User: The target is a DUF4828 domain-containing protein from Liquorilactobacillus: MNISNRYIGKWNFKDDINGRVHILQITKTLNILIDNRELPGKIVHLDEKELLFLDTYGYHLRVDVSEDRPISLFDEADNQVYPVTRCENLGKTEVTKGK
The starting minibinder is: MSLYEQLLEVVMARLKRIEVEPTPEILEIVEEFINIIVNAEGNLEEEFMDFISELQYDERRIFRNLLEELKKKFPEEIERKASQ

In silico complex, binder last:
Amino acid sequence: MNISNRYIGKWNFKDDINGRVHILQITKTLNILIDNRELPGKIVHLDEKELLFLDTYGYHLRVDVSEDRPISLFDEADNQVYPVTRCENLGKTEVTKGK
Amino acid sequence: MSLYEQLLEVVMARLKRIEVEPTPEILEIVEEFINIIVNAEGNLEEEFMDFISELQYDERRIFRNLLEELKKKFPEEIERKASQ
């Protein structure tokens, strides 16, 4: 079982500070980007339930998994847990001309 | 040395310690942060939260705890400015 595959992708979340939607991206090499800007740091723990990242400022990010899918992001710098939802590829839902 | 200059010195030393590149964008954000502290009227914490709400996600991580650190270093200067 490839444990990291469940984390790879793009995920939407809203912060509680200003209600903006952000995009969390985790790459195949497990780099973490938010809003296309890479966070400096390293993965310090990875299993089927969580990915734990430590940034160079000393704050953790933790991605939590339920049913093999990320469901939340804890950001220690904000002391906040953000629900995440998977970003769909933009063209994917276009087929739906309205129905 | 003015309060502005004292705060700038501390902030710039912290950026160097945590290896943040002082790009023009970062320097503008630093100046805005210091001006908020120097010019605050009323609730400094509310003005600070408004400030970080306008930053990019990765940028706000730089400043998140910095206000509390500065309050400890300059308690009378900052507390007096924040109280009205």
């Amino acid at each position: 079982m490839n444990i990291s595959n469940r984390y790879i992708g793009k995920w939407n979340f809203k912060d509680d500070i200003n209600g903006r939607v952000h995009i969390l991206q985790i790459t195949k090499t497990l780099n973490i980007l938010i809003d296309n800007r890479e966070l400096p740091g390293k993965i310090v723990h990875l299993d089927e339930k969580e990915l734990l990242f430590l940034d160079t400022y000393g704050y953790h990010l933790r991605v939590d998994v339920s049913e093999d899918r990320p469901i939340s992001l804890f950001d220690e710098a904000d002391n906040q847990v953000y629900p995440v939802t998977r970003c769909e590829n933009l063209g994917k839902t276009e087929v739906t001309k309205g129905k | 040395m003015s309060l502005y200059e004292q705060l700038l010195e501390v902030v710039m030393a912290r950026l160097k310690r945590i290896e943040v590149e002082p790009t023009p964008e970062i320097l503008e954000i630093v100046e805005e942060f210091i001006n908020i502290i120097v010019n605050a009227e009323g609730n400094l914490e509310e003005e600070f939260m408004d400030f970080i709400s306008e930053l990019q996600y990765d940028e706000r991580r730089i400043f998140r705890n910095l206000l509390e650190e500065l309050k400890k270093k300059f308690p009378e200067e900052i507390e007096r400015k924040a109280s009205q």
Where do they meet?

Expert: Mainly along binder helix 4, against target strands and loops bearing acidic Asp15, Asp55, Asp75 and Asp78, basic Arg37, and several aromatics. Each chain has its own Tyr57. All structures and binding outcomes here are computed, not measured.

User: Would a variant with isoleucine 18 to methionine, arginine 60 to glutamine and arginine 64 to lysine be preferred?

Expert: Yes, it is predicted to bind better and becomes the baseline. Met18, in helix 1, still touches target Tyr57. In helix 4, Lys64 keeps the salt bridge to target Asp78, while Gln60 gives up bridges to Asp15 and Asp78. These contacts don't explain the gain.

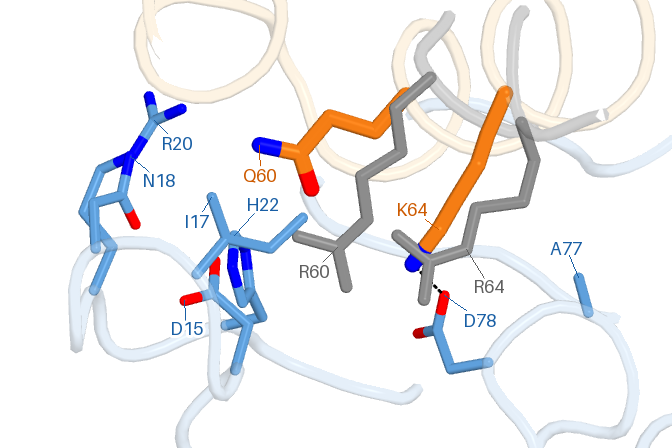
Arginine 60 to glutamine and arginine 64 to lysine near target Asp15 and Asp78, with old side chains gray, new ones orange and target residues blue. The close-ups each come from a single predicted structure, whose polar contacts are dashed; the text goes by what most predictions agree on, which may be fewer bonds.

User: With serine 53 to asparagine and lysine 64 to arginine, should we expect improvement?

Expert: No, expect a decline. In helix 3, Asn53 hydrogen-bonds to target Asn18 but lacks serine's backbone bond to Arg20. Arg64 touches target Asp78 without a salt bridge. Either loss could matter.

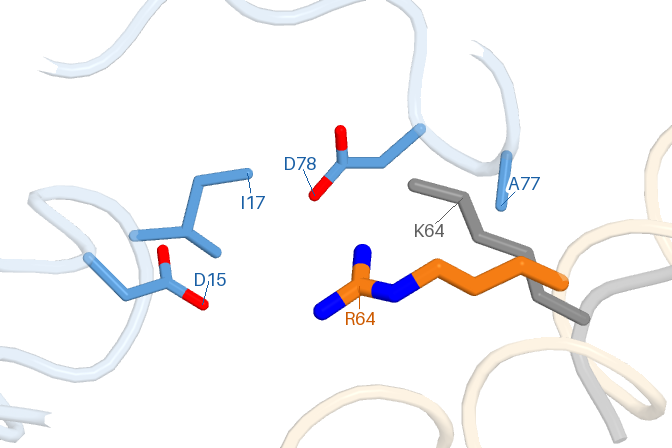
Lysine 64 to arginine near target Ile17 and Asp78.

User: Do leucine 55 to aspartate, glutamine 60 to lysine and isoleucine 62 to lysine destabilize the association?

Expert: Yes, greatly, in the prediction, which finds no reliable binding arrangement. Baseline loop residue Leu55 makes a backbone hydrogen bond with target Arg20, Gln60 only grazes the target, and Ile62 rests against target Tyr57. Charging two hydrophobic positions may disrupt packing.

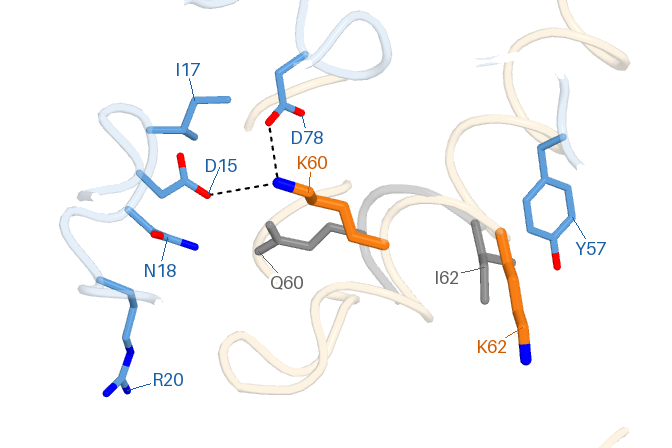
Glutamine 60 and isoleucine 62 to lysine, with target Ile17, Arg20 and Tyr57.

User: Do tyrosine 57 to arginine and asparagine 65 to aspartate make the binder stick better?

Expert: No, predicted binding worsens. Binder Tyr57 nestles against target Phe13, His22 and Ile34 and hydrogen-bonds to Asp75. Arginine keeps those neighbors and forms salt bridges with Asp15, Asp75 and Asp78, while Asp65 trades packing against target Tyr59 for a backbone hydrogen bond. The ring may fit better, or Asp65 may sit poorly near an acidic surface.

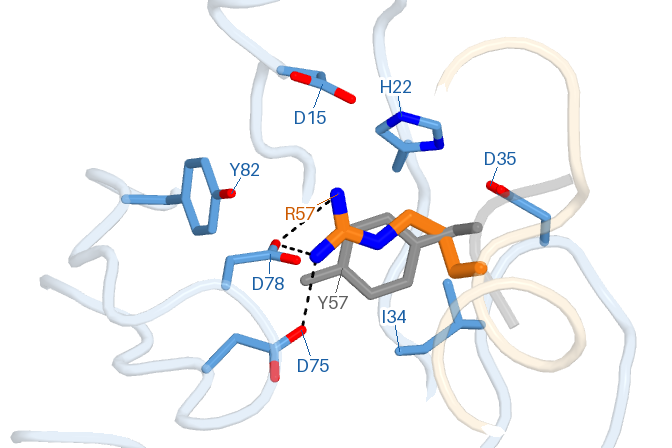
Tyrosine 57 to arginine among target Asp15, His22, Ile34 and Asp75.

User: Does binding go up with glutamate 54 to serine, leucine 55 to arginine and aspartate 58 to leucine?

Expert: No, it is predicted to be far worse, with no dependable placement. Glu54 has no steady target contact, but leucine cannot reproduce Asp58's salt bridge to target Arg37, and Arg55 may be repelled by that arginine.

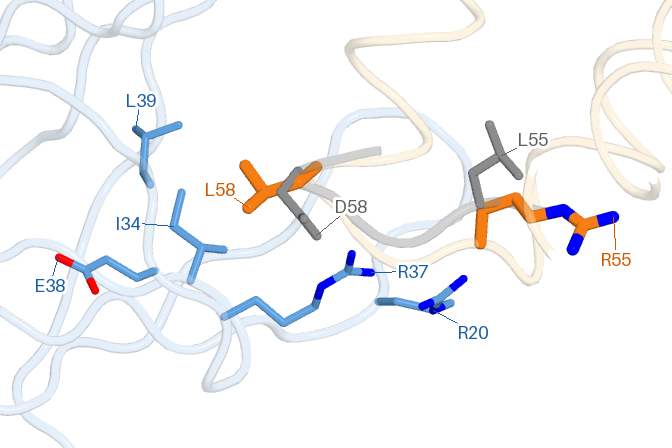
Aspartate 58 to leucine and leucine 55 to arginine near target Arg20 and Arg37.

User: Should isoleucine 52 to valine and aspartate 58 to alanine leave binding intact, or change it?

Expert: They change predicted binding much for the worse, leaving the docking uncertain. Valine shortens a helix 3 side chain that touches target Ile17, and alanine removes the charge paired with target Arg37.

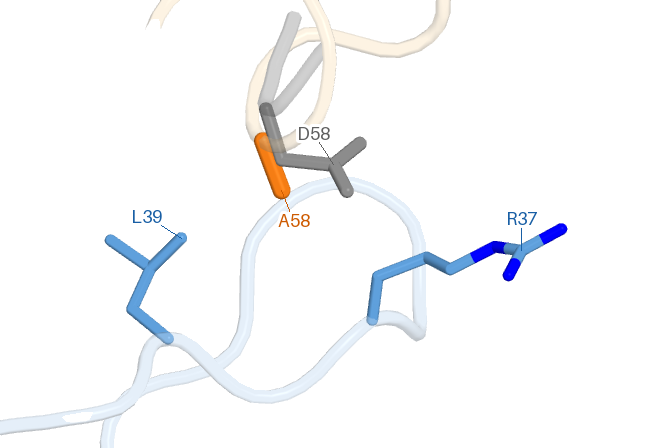
Aspartate 58 to alanine beside target Arg37 and Leu39.

User: Would valine 11 to isoleucine, arginine 61 to glutamate and asparagine 65 to serine beat the baseline?

Expert: No, the baseline is predicted to bind far better, and the variant has no convincing fit. Val11 makes no steady target contact. Arg61, though, bridges target Asp55 and Asp75 and lies against Tyr57, Leu61 and Ala77. Glutamate there would probably repel both aspartates.

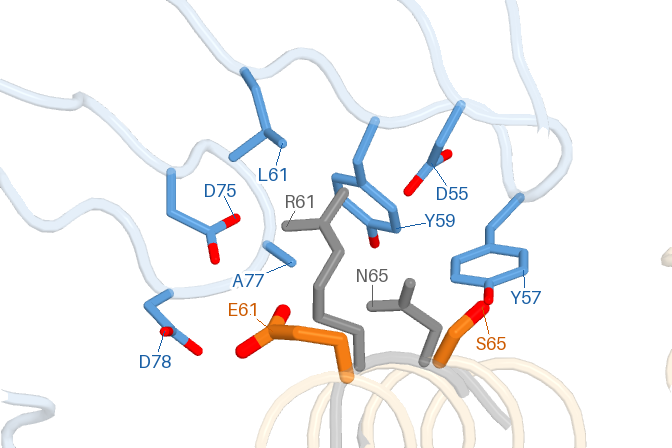
Arginine 61 to glutamate and asparagine 65 to serine, overlaid on the baseline pose near target Asp55, Tyr59 and Asp75.

User: Should we expect improvement from tyrosine 57 to lysine, arginine 61 to glutamate and asparagine 65 to serine?

Expert: No, expect a steep decline, with no settled arrangement. Lysine could suit the target's acids, but it lacks the ring and does not offset the accompanying mutations.

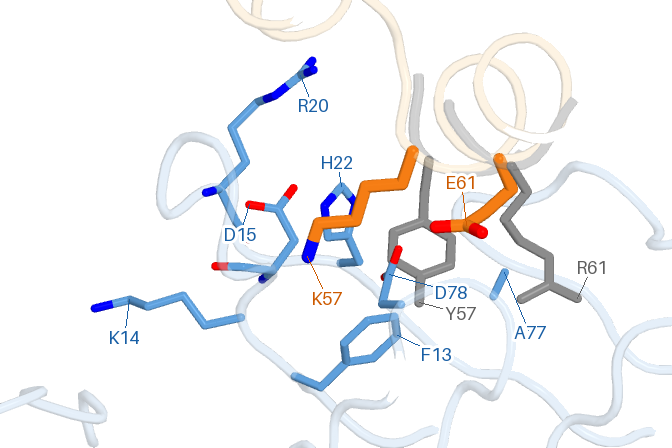
Tyrosine 57 to lysine and arginine 61 to glutamate, overlaid on the baseline pose near target Asp15, His22 and Asp78.

User: Is the complex less stable with isoleucine 62 to methionine, lysine 64 to methionine and asparagine 65 to valine?

Expert: No, predicted stability is about the same, and the baseline stays. Met62 and Val65 still touch target Tyr57 and Tyr59, respectively. Met64 swaps a salt bridge for contact with target Ile17 and Asp78. Binder Arg61 loses packing against target Tyr57 and Leu61 but gains some with Asp75. Gains and losses may cancel.

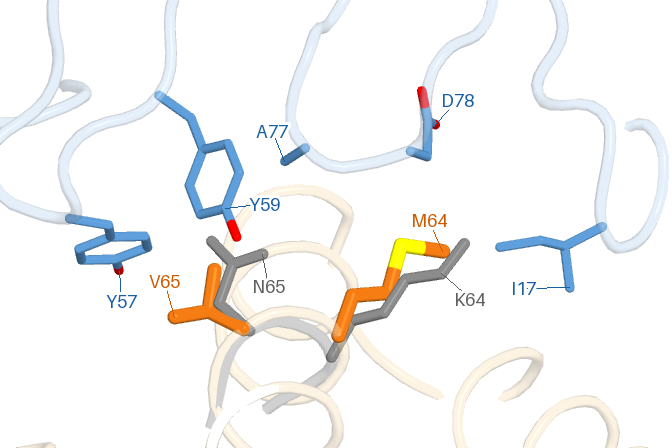
Lysine 64 to methionine and asparagine 65 to valine near target Ile17, Tyr59 and Asp78.

User: Do tyrosine 57 to glutamate, arginine 61 to glutamate and asparagine 65 to serine improve binding?

Expert: No, modeled binding is far worse and the placement unreliable. Both residues that bonded to target Asp75 now share its negative charge, which probably drives the partners apart.

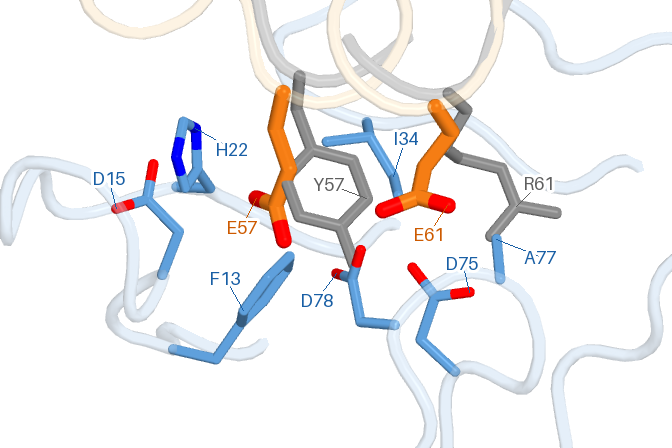
Tyrosine 57 and arginine 61 to glutamate, overlaid on the baseline pose near target Asp15, Asp75 and Asp78.

User: Is binding better with serine 53 to leucine and lysine 64 to arginine?

Expert: No, it is predicted to be much worse, without a trustworthy fit. The earlier variant pairing Arg64 with Asn53 still docked, which points to leucine. It may be too bulky or nonpolar beside target Asn18 and Arg20.

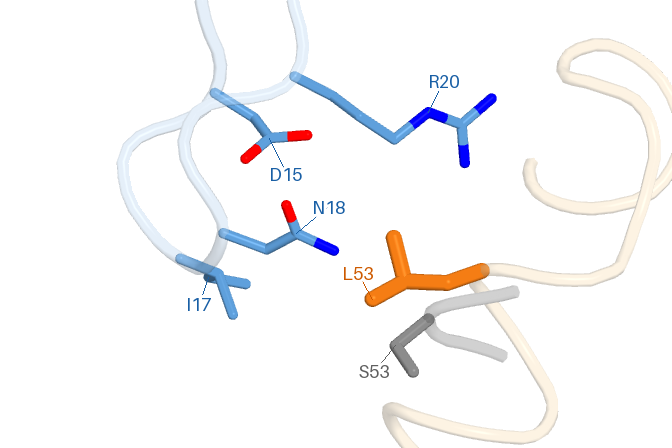
Serine 53 to leucine near target Asn18 and Arg20.

User: Do glutamate 54 to tryptophan, aspartate 58 to glutamate and asparagine 65 to aspartate preserve binding or alter it?

Expert: They sharply weaken predicted binding, and no clear docking emerges. Glu58 keeps the charge but may overreach target Arg37. Bulky Trp54, or acidic Asp65 beside target Tyr59, could also contribute.

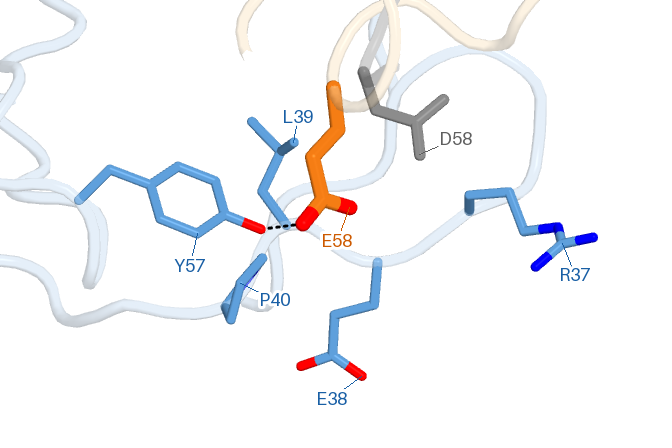
Aspartate 58 to glutamate near target Arg37 and Leu39.

User: Would isoleucine 52 to methionine with aspartate 58 to glutamate be preferred?

Expert: No, the prediction strongly favors the baseline and cannot place this variant reliably. Methionine reshapes the side chain that meets target Ile17. The recurrence of Glu58 suggests that length matters opposite target Arg37, though that mutation never appears alone.

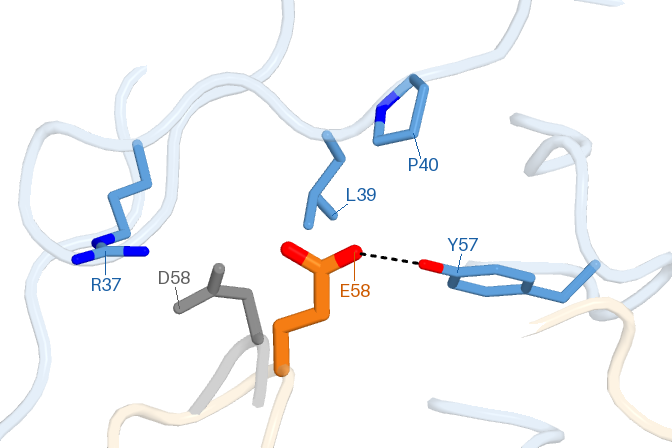
Aspartate 58 to glutamate with target Arg37, Pro40 and Tyr57.

User: Should arginine 14 to methionine, glutamate 54 to lysine and arginine 61 to tyrosine help?

Expert: No, expect a large decline and an unresolved binding position. Arg14, in helix 1, only brushes target Tyr57, and Glu54 has no steady partner. The likelier cost is that Tyr61 cannot form salt bridges with target Asp55 and Asp75.

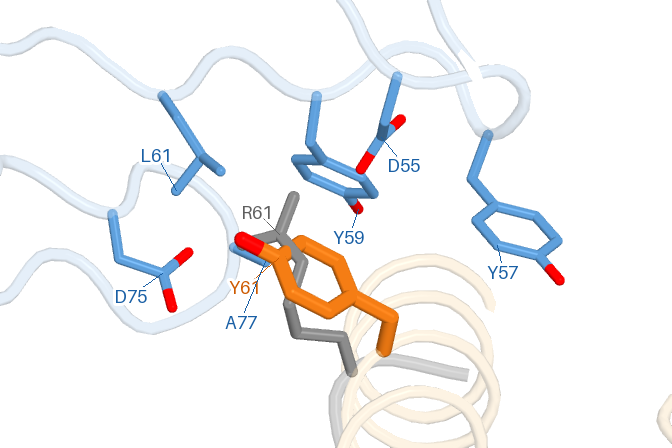
Arginine 61 to tyrosine near target Asp55, Leu61 and Asp75.

User: Do tyrosine 57 to alanine, arginine 61 to tyrosine and asparagine 65 to glutamine make the association less stable?

Expert: Yes, far less in the model, with no credible arrangement. Alanine would leave a gap beside target Phe13, His22 and Ile34, Tyr61 lacks the positive charge, and Gln65 lengthens the side chain facing target Tyr59.

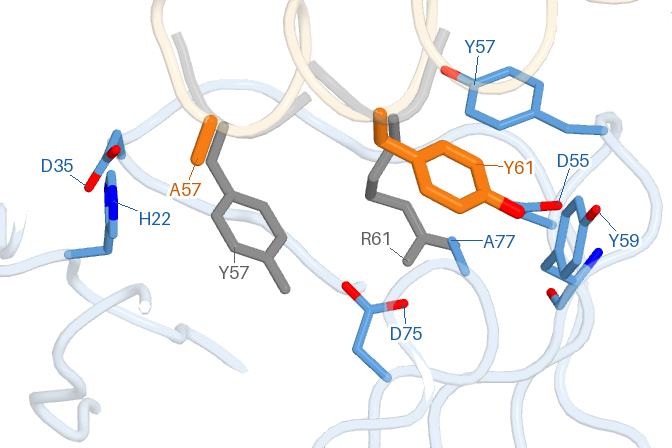
Tyrosine 57 to alanine and arginine 61 to tyrosine, overlaid on the baseline pose near target His22, Asp55 and Asp75.

User: Do methionine 49 to leucine and asparagine 65 to serine make the binder stick better?

Expert: Yes, predicted binding improves greatly, making this the baseline. Ser65 touches target Tyr57 and Tyr59 and forms backbone-mediated hydrogen bonds with both. Binder Lys64 also reaches target Tyr59, and Arg61 reaches Leu39. Small serine may let helix 4 settle closer; its earlier variants all carried Glu61, which probably masked any benefit. Neither residue at 49, in helix 3, steadily touches the target, but an indirect contribution remains possible.

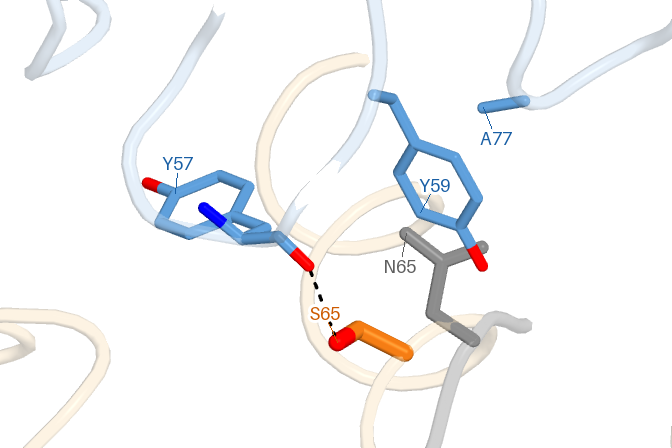
Asparagine 65 to serine beside target Tyr57, Tyr59 and Ala77.

User: Which design is best overall?

Expert: The one carrying Met18, Leu49, Gln60, Lys64 and Ser65. It has a confidently modeled interface and is predicted to bind far better than the start.
Its sequence is: MSLYEQLLEVVMARLKRMEVEPTPEILEIVEEFINIIVNAEGNLEEEFLDFISELQYDEQRIFKSLLEELKKKFPEEIERKASQ

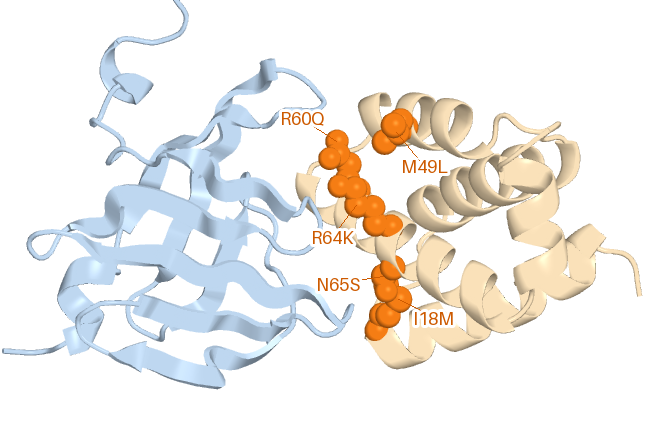
The final complex, with the target pale blue, the binder pale orange and side chains that differ from the start as orange spheres.

User: What does this target want from a binder?

Expert: The predictions favor three anchors on helix 4: aromatic Tyr57 against target Phe13, His22 and Ile34, short acidic Asp58 opposite target Arg37, and Arg61 between target Asp55 and Asp75. Around them, they favor hydrophobic side chains at 18 and 62 against target Tyr57, lysine at 64 near target Asp78, and serine at 53 and 65. They disfavor acids facing the target's aspartates, leucine at 53, charge at 55 and replacing any anchor. Because the mutations come in groups, these preferences are inferences.